# Antibody Fv variants against a sulfur carrier subunit

The target was the molybdopterin synthase sulfur carrier subunit from Gammaproteobacteria.

Target sequence: MASRGQSVKVLFFAKLREQLGSSGLELDIPACTVAELKQALITHSQGAWREALEQDNLICAVNQGVAHDQRQVEPGDEVAFFPPVTGG

Starting Fv, with heavy (HC) and light (LC) chains each numbered sequentially: VH: EVQLVQSGAEVKKPGESLKISCKGSGYHRFWSLFGWVRQMPGKGLEWMGIIDLFFSEIRYSPSFQGQVTISADKSITTAYLQWSSLKASDTAMYYCARGGEEDSYTFAYWGQGTLVTVSS VL: DIVMTQTPLSSPVTLGQPASISCRSSQSLVNGDGDNTLSWLQQRPGQPPRLLIYKASNRFSGVPDRFSGSGAGTDFTLKISRVEAEDVGVYYCMQHLNKTYTFGGGTKVEIK

A model of the two together, with the target as the first chain:
Amino acid sequence: MASRGQSVKVLFFAKLREQLGSSGLELDIPACTVAELKQALITHSQGAWREALEQDNLICAVNQGVAHDQRQVEPGDEVAFFPPVTGG
Amino acid sequence: EVQLVQSGAEVKKPGESLKISCKGSGYHRFWSLFGWVRQMPGKGLEWMGIIDLFFSEIRYSPSFQGQVTISADKSITTAYLQWSSLKASDTAMYYCARGGEEDSYTFAYWGQGTLVTVSS
Amino acid sequence: DIVMTQTPLSSPVTLGQPASISCRSSQSLVNGDGDNTLSWLQQRPGQPPRLLIYKASNRFSGVPDRFSGSGAGTDFTLKISRVEAEDVGVYYCMQHLNKTYTFGGGTKVEIK
């Protein structure tokens, strides 16, 4: 059970900020996977964020370590999302 | 197995304060929403507001903004509806509701209701 | 604000006959996922409301298949194919687009 004093901090970087109209938010959500966190964000936006958050090769970092969709997120963690790296 | 249990019926006088509760069980970690709905005697359903525990978001119907306070205690999965000064026109049945897995923001599960009677 | 207009106000029905209830919204109820944010609720006498239909056409768990929902955008219908005695009550449409909620005025279904 997550305590009221510990939240998951979500950050959006680069073009995601403009795509989502947000630089981030804090969630008082229980422990979940990165995939579950994405779905919570999509549901919160009532679908508006789905295209950006489900795009191929979206980059996610949990506490500054690159993470895949099955990575566990705990209350108090920082989760950052970045747009896919462009070829180049 | 999702259940919403509301606090018992209340008989109050105008000007008194009141806080009623709605405790959820069978909690799903993505069912963060509680809603409050008023039904005046013999009338239809009226949305009062919602609280989203995960996103710390409270929204009120324009008709109830400033008239009631919605709050929650996530540690015991309980939502509250509060009046600072009751009026006779607050006499009604009050329902709480929660979202479901299929749609987090529809009112899929309902409490049994709390009858509030305010009489001078 | 989204206004929900529900007709008829009262629907007396002979047992075993169909009933049809209409709900019209003042604006489209389609959200960012393309879902219609429209639900149908049943309130039997003396009981709390109960969800019947969500996202315009999906039956909620435990709801008999004689209940069906249809429509999209602004125009929605709830049908009961064969009304039974236990279907007596008031039926409401409800929208929840953008986390704001509006109920229709209700339709009383009763056995004549």

All structures and binding changes described here were computed, not measured in the lab.

## CDR-H2 and its partner loops

Round 1 combined HC F54K with LC K99S. The short version: worse predicted binding. HC Phe54 had rested against target Ile29 and Pro30 and shared a backbone hydrogen bond with Asp28, while LC Lys99 in CDR-L3 had hydrogen-bonded to target His44. The variant could not be placed reliably. Either a charge beside nonpolar residues or serine's shorter reach may have been responsible.

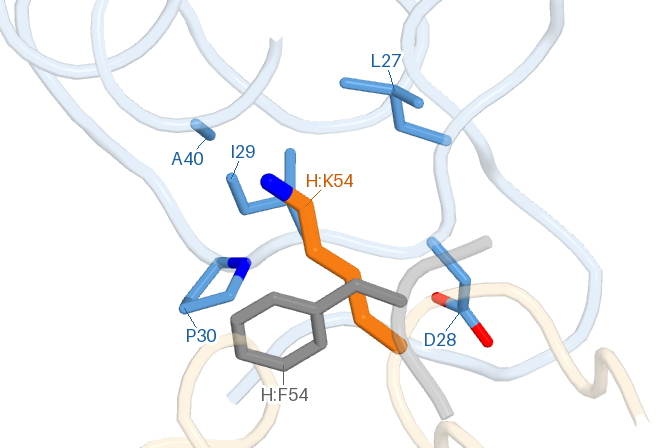
HC F54K laid onto the earlier pose near target Asp28, Ile29 and Pro30, with the old side chain gray, the new one orange and target residues blue. Dashes in these pictures mark polar contacts in a single prediction; the text goes by what most predictions agree on, which may be fewer bonds.

Round 2 tried HC L53I. Predicted binding verdict: steady, so the start remained the working design. Leucine and isoleucine both only grazed target Asp28, which suggests that rearranging this CDR-H2 side chain had little to disturb.

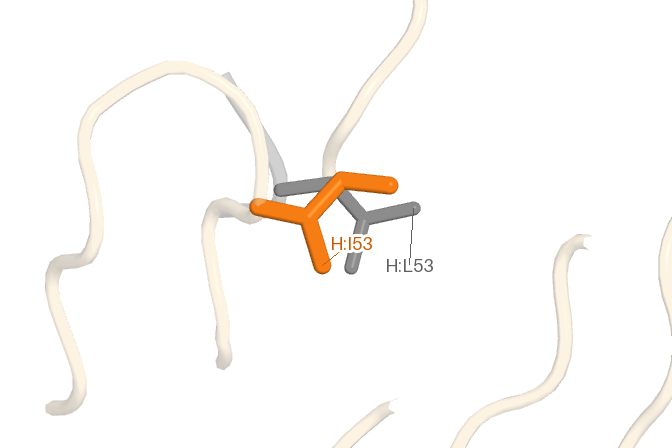
HC L53I, with no target residue close enough to be drawn.

Round 3 paired HC L53H with LC K99N, which appeared to compromise modelled binding. No dependable pose emerged. Asparagine may have been too short to keep lysine's bonds to target His44, though the histidine replacing a leucine near target Asp28 could also have contributed.

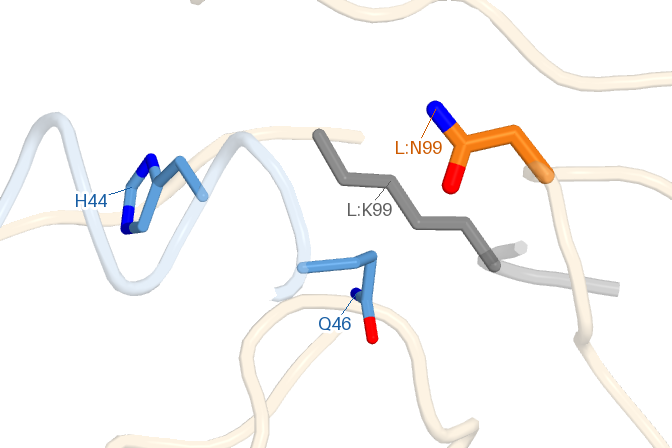
LC K99N beside target His44 and Gln46.

Round 4 made HC L53I and HC F55D. In short, binding was predicted to weaken. HC Phe55 had lain against target Leu25, Leu27, Leu41 and His44, a largely hydrophobic patch. The new pose was uncertain, but since L53I alone had been neutral, the likelier cause was exchanging that ring for a carboxylate, which is costly to bury.

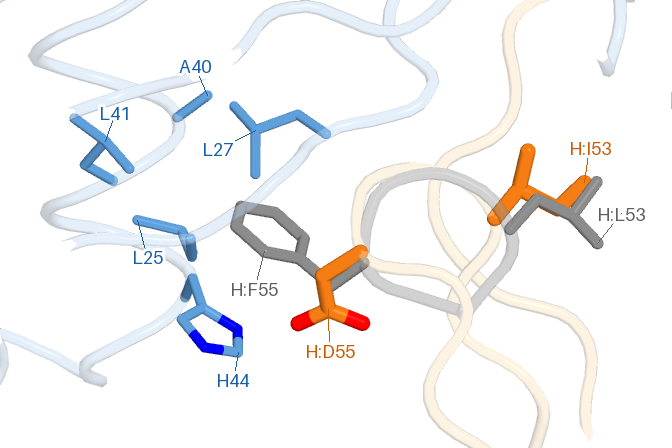
HC F55D and L53I laid onto the earlier pose, with target Leu25, Leu27, Leu41 and His44.

Round 5 brought HC F30Y and HC F55L. The computed verdict on binding: worsened. HC Phe30 in CDR-H1 had contacted target Glu36 and Ala40, and tyrosine added a hydroxyl to accommodate. Leucine kept HC position 55 hydrophobic but offered the target's leucines less surface. With two replacements and no trustworthy pose, the cause stayed open.

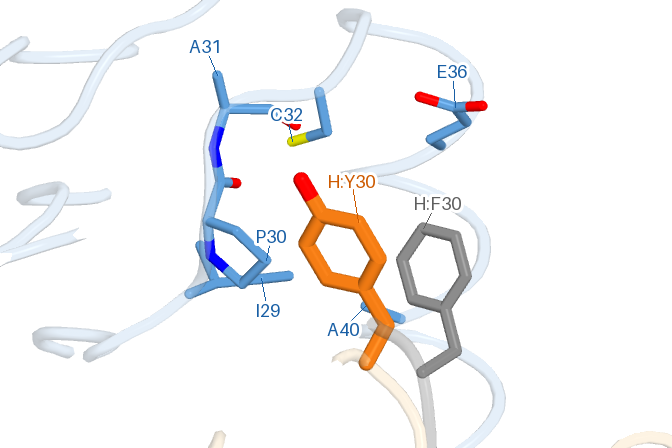
HC F30Y laid onto the earlier pose, near target Ile29, Cys32, Glu36 and Ala40.

Round 6 tested HC F54I alone, which appeared to boost predicted binding. Isoleucine kept the backbone hydrogen bond with target Asp28 and packed against Leu27, Asp28 and Ile29, where the ring had met Ile29 and Pro30. Its compact, beta-branched shape probably suited this stretch better. The gain came even though HC Phe30 left target Ala40 and framework HC Lys74 lost its bond to the target's Asp28 backbone. F54I entered the working design.

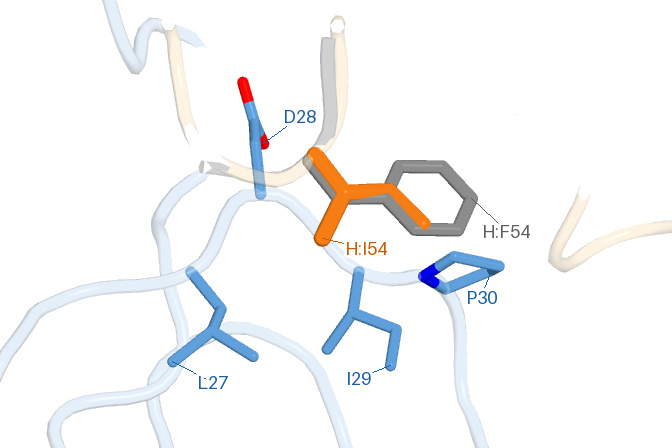
HC F54I beside target Leu27, Asp28, Ile29 and Pro30.

## CDR-H3 and CDR-L1

Round 7 joined HC S104K to LC D33Q. The short version: far better predicted binding, and both were carried forward. HC Ser104 had scarcely reached target Thr43, whereas the longer lysine lay against it. LC Gln33 kept aspartate's contact with target Gly47 but gave up the packing and salt bridge with Arg50. Added reach in CDR-H3 is a plausible explanation, although neither replacement was tested alone.

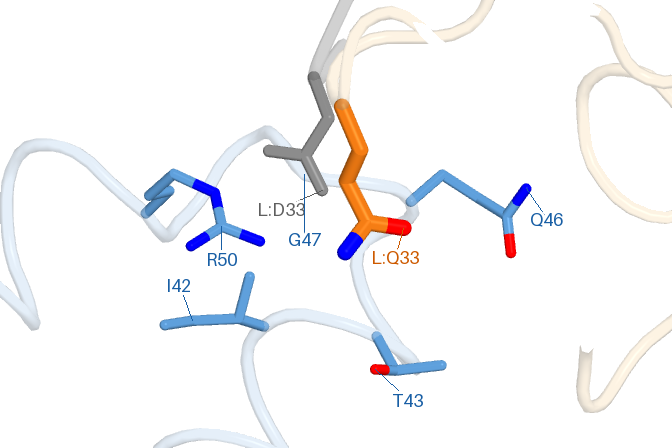
LC D33Q near target Gln46, Gly47 and Arg50.

## CDR-H1 and CDR-H2

Round 8 introduced HC Y27F and HC R29K. Predicted binding verdict: worsened. Neither aromatic residue at HC position 27 made a steady target contact. HC Lys29, like arginine, touched target Pro30, hydrogen-bonded to the Ala31 backbone and formed a salt bridge with Glu36. The contacts did not explain the decline.

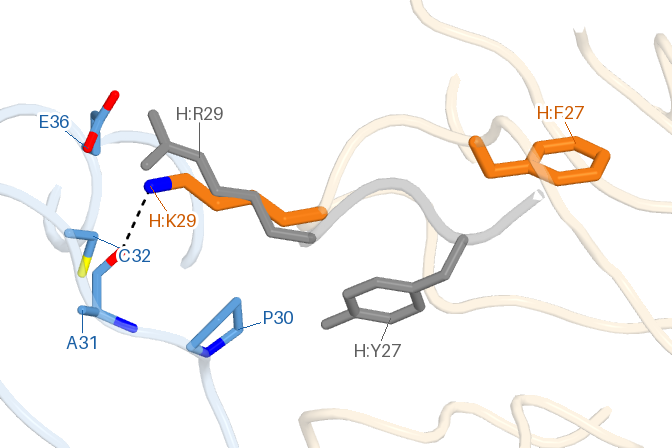
HC R29K and Y27F with target Pro30, Ala31, Cys32 and Glu36.

Round 9 combined HC I54L and HC F55S, which appeared to compromise modelled binding severely. The variant had no reliable placement. A small, polar serine could hardly cover the target leucines as phenylalanine had, and HC Leu54 shifted the branch point beside target Leu27 and Ile29. Either might have loosened the packing.

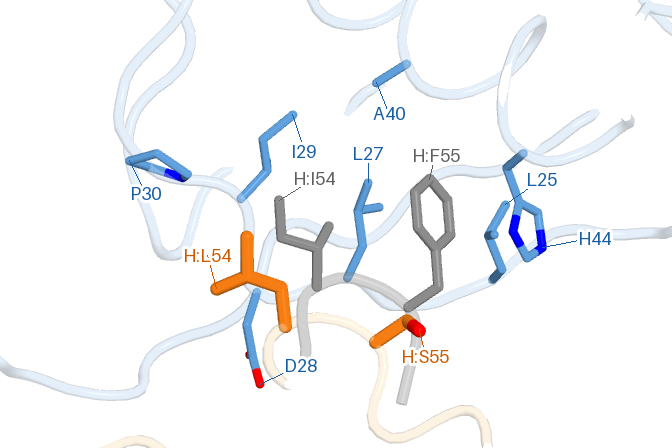
HC I54L and F55S laid onto the earlier pose, with target Leu25, Leu27, Ile29 and His44.

## The loops around target His44 and Gln46

Round 10 tried LC N31Y with LC N98S. In brief, worse binding was predicted. LC Asn31 had lacked a steady contact and LC Asn98 had only brushed target Gln46; now tyrosine packed against Gln46 and serine made a backbone hydrogen bond to it. Further hydrogen bonds appeared nearby, while LC Gln33 lost target Gly47. These mostly added contacts gave no clear reason for the result.

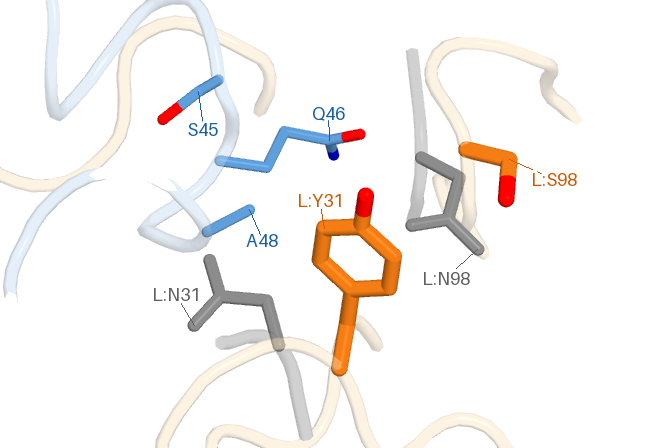
LC N31Y and N98S beside target Ser45, Gln46 and Ala48.

Round 11 paired HC L53T with HC Y105W. The verdict on computed binding: steady, and neither was kept. Threonine, like leucine, hardly met target Asp28. In CDR-H3, tryptophan retained tyrosine's contact with target Gln46, extended onto His44 and hydrogen-bonded to the Thr43 backbone. HC Asp52, Glu57 and Lys104 also engaged target His44, but HC Ile54 lost target Leu27. Gains and losses may have cancelled.

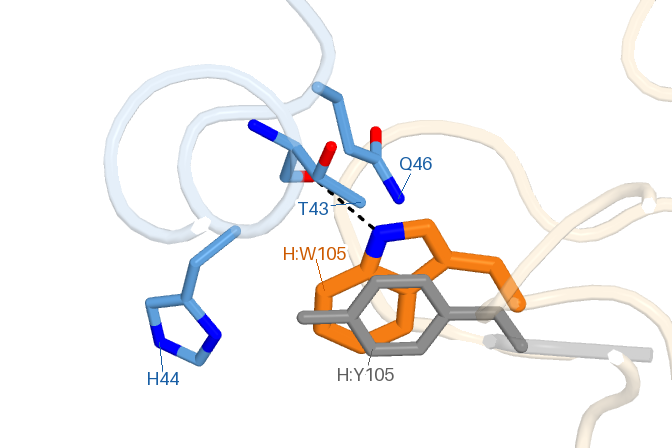
HC Y105W with target Thr43, His44 and Gln46.

Round 12 made HC R29Y and LC K99T. Per the predictions, the pair greatly weakened binding. Tyrosine lay against target Ile29, Glu36 and Ala40, without arginine's salt bridge to Glu36 or bond to Ala31, and neighbouring HC Phe30 lost packing. LC Thr99 hydrogen-bonded to target Gln46, leaving lysine's bonds to His44 unreplaced. Losing either long, positive side chain could have mattered.

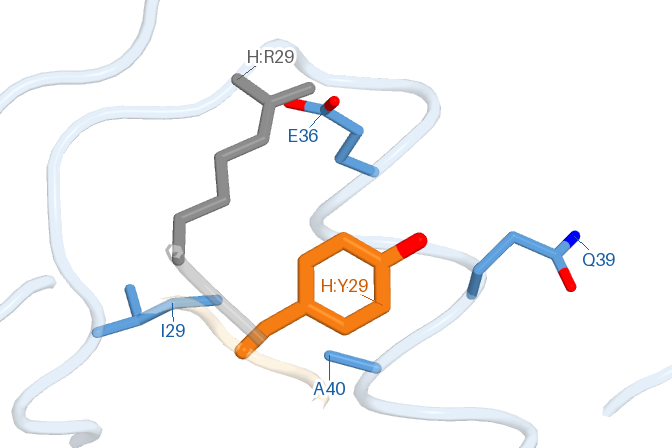
HC R29Y, with the old binder laid onto the new pose, near target Ile29, Glu36 and Ala40.

Round 13 combined HC Y105W with LC Q33D. The short version: better expected binding, and both joined the working design. Tryptophan again added packing on target His44 and a bond to the Thr43 backbone, as its broad ring and NH group allow. HC Glu57 and Lys104 gained hydrogen bonds to target His44, although LC Lys99 lost some contacts. The restored LC Asp33 recovered its salt bridge with target Arg50. Tryptophan had been part of a neutral pair in round 11, so the aspartate may have helped, but the credit could not be divided.

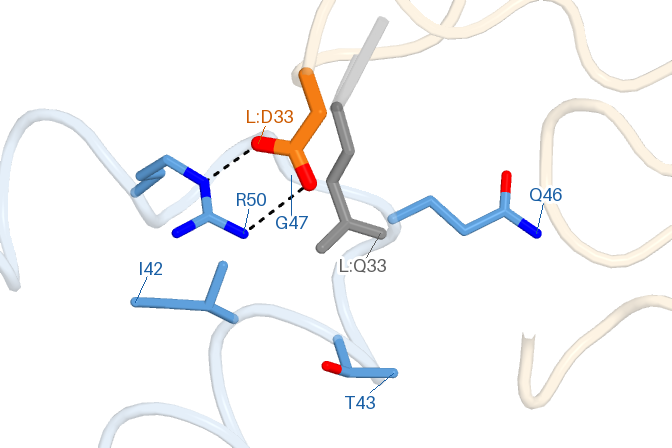
LC Q33D near target Gln46, Gly47 and Arg50.

## The backbone pairings at target Asp28 and Gln46

Round 14 brought HC I54P and LC G32Y. Predicted binding verdict: greatly worsened. Proline kept the backbone bond with target Asp28 but lost isoleucine's packing on Asp28 and Ile29. In CDR-L1, tyrosine touched target Gly47 and Ala48 in place of glycine's backbone bond with Gln46. Both replacements restrict backbone freedom, so either might also have strained its loop.

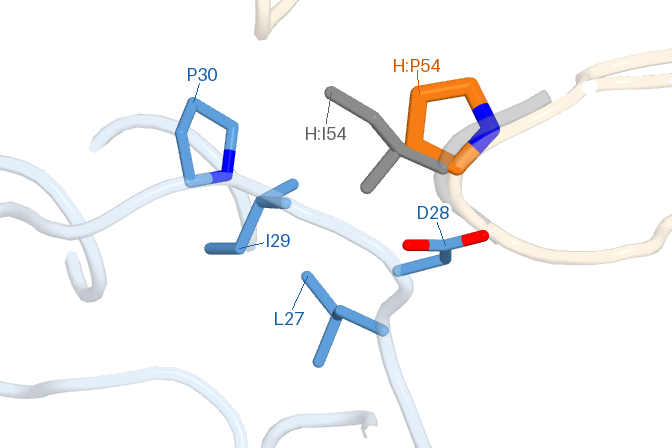
HC I54P beside target Leu27, Asp28, Ile29 and Pro30.

Round 15 tested HC I54A alone, which appeared to reduce modelled binding sharply. The backbone bond with target Asp28 survived, but the methyl group did not reproduce the packing on Asp28 and Ile29. HC Phe55 also lost target Leu41, and HC Glu57 and Lys104 lost their bonds to target His44. Isoleucine may therefore have helped seat the surrounding loops.

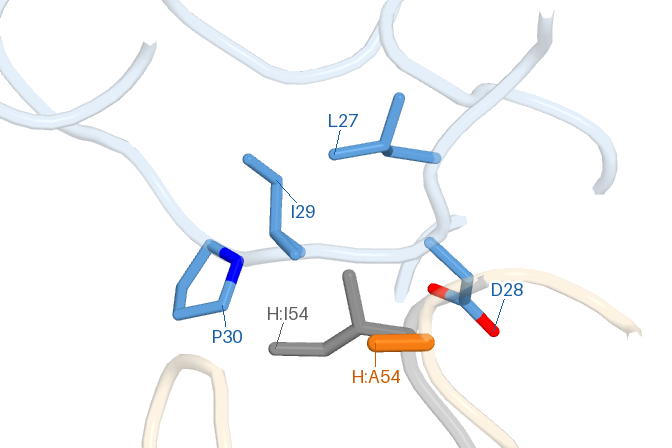
HC I54A with target Leu27, Asp28, Ile29 and Pro30.

Round 16 tried HC I54G. In short, far worse binding was predicted. Glycine likewise kept the backbone bond while losing the packing on target Asp28 and Ile29, and the same bonds to target His44 disappeared. Backbone pairing seemed unable to make up for a missing side chain.

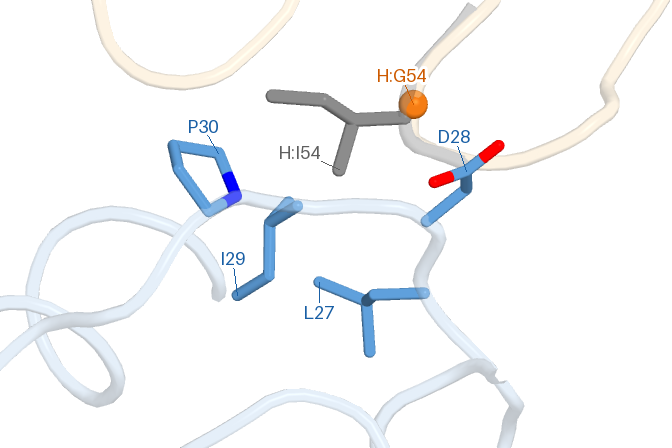
HC I54G near target Leu27, Asp28, Ile29 and Pro30.

## The whole interface

The working design from round 13 ranked highest, with predicted binding far better than the start and a confidently modelled interface. It carried HC F54I, S104K and Y105W, and its LC had returned to the starting sequence.

Final sequence: VH: EVQLVQSGAEVKKPGESLKISCKGSGYHRFWSLFGWVRQMPGKGLEWMGIIDLIFSEIRYSPSFQGQVTISADKSITTAYLQWSSLKASDTAMYYCARGGEEDKWTFAYWGQGTLVTVSS VL: DIVMTQTPLSSPVTLGQPASISCRSSQSLVNGDGDNTLSWLQQRPGQPPRLLIYKASNRFSGVPDRFSGSGAGTDFTLKISRVEAEDVGVYYCMQHLNKTYTFGGGTKVEIK

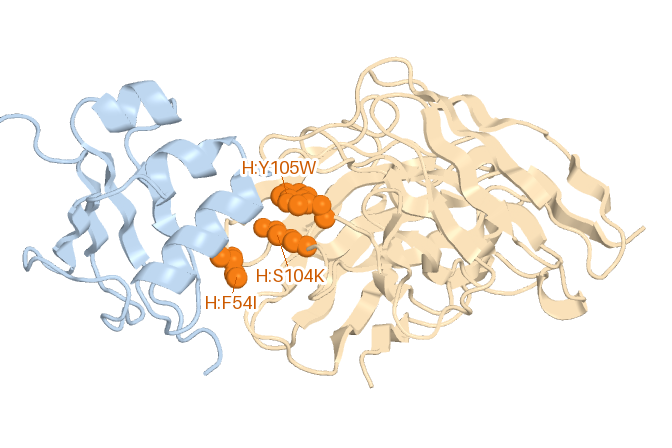
The final complex, with the target pale blue, the binder pale orange and side chains that differ from the start as orange spheres.

The predictions favored a hydrophobic pair in CDR-H2: HC Ile54 against target Asp28 and Ile29, and HC Phe55 over the target's leucine patch. The evidence was firmest at HC position 54, where isoleucine beat phenylalanine and far outranked alanine and glycine. HC position 53 seemed more tolerant.

Around target Thr43, His44 and Gln46, the favored design offered long or broad hydrogen-bonding side chains in HC Lys104, HC Trp105 and LC Lys99, plus the backbone of LC Gly32. It matched charges through HC Arg29 with target Glu36, HC Lys74 with target Asp28 and LC Asp33 with target Arg50, while HC Phe30 packed near target Pro30. These preferences rested on paired replacements or contacts alone, so they were less certain.

The predictions argued against trimming HC Ile54 and, more tentatively, against making HC Phe55 smaller or polar, shortening LC Lys99, or replacing HC Arg29 or LC Gly32. Extra contacts alone did not ensure better predicted binding.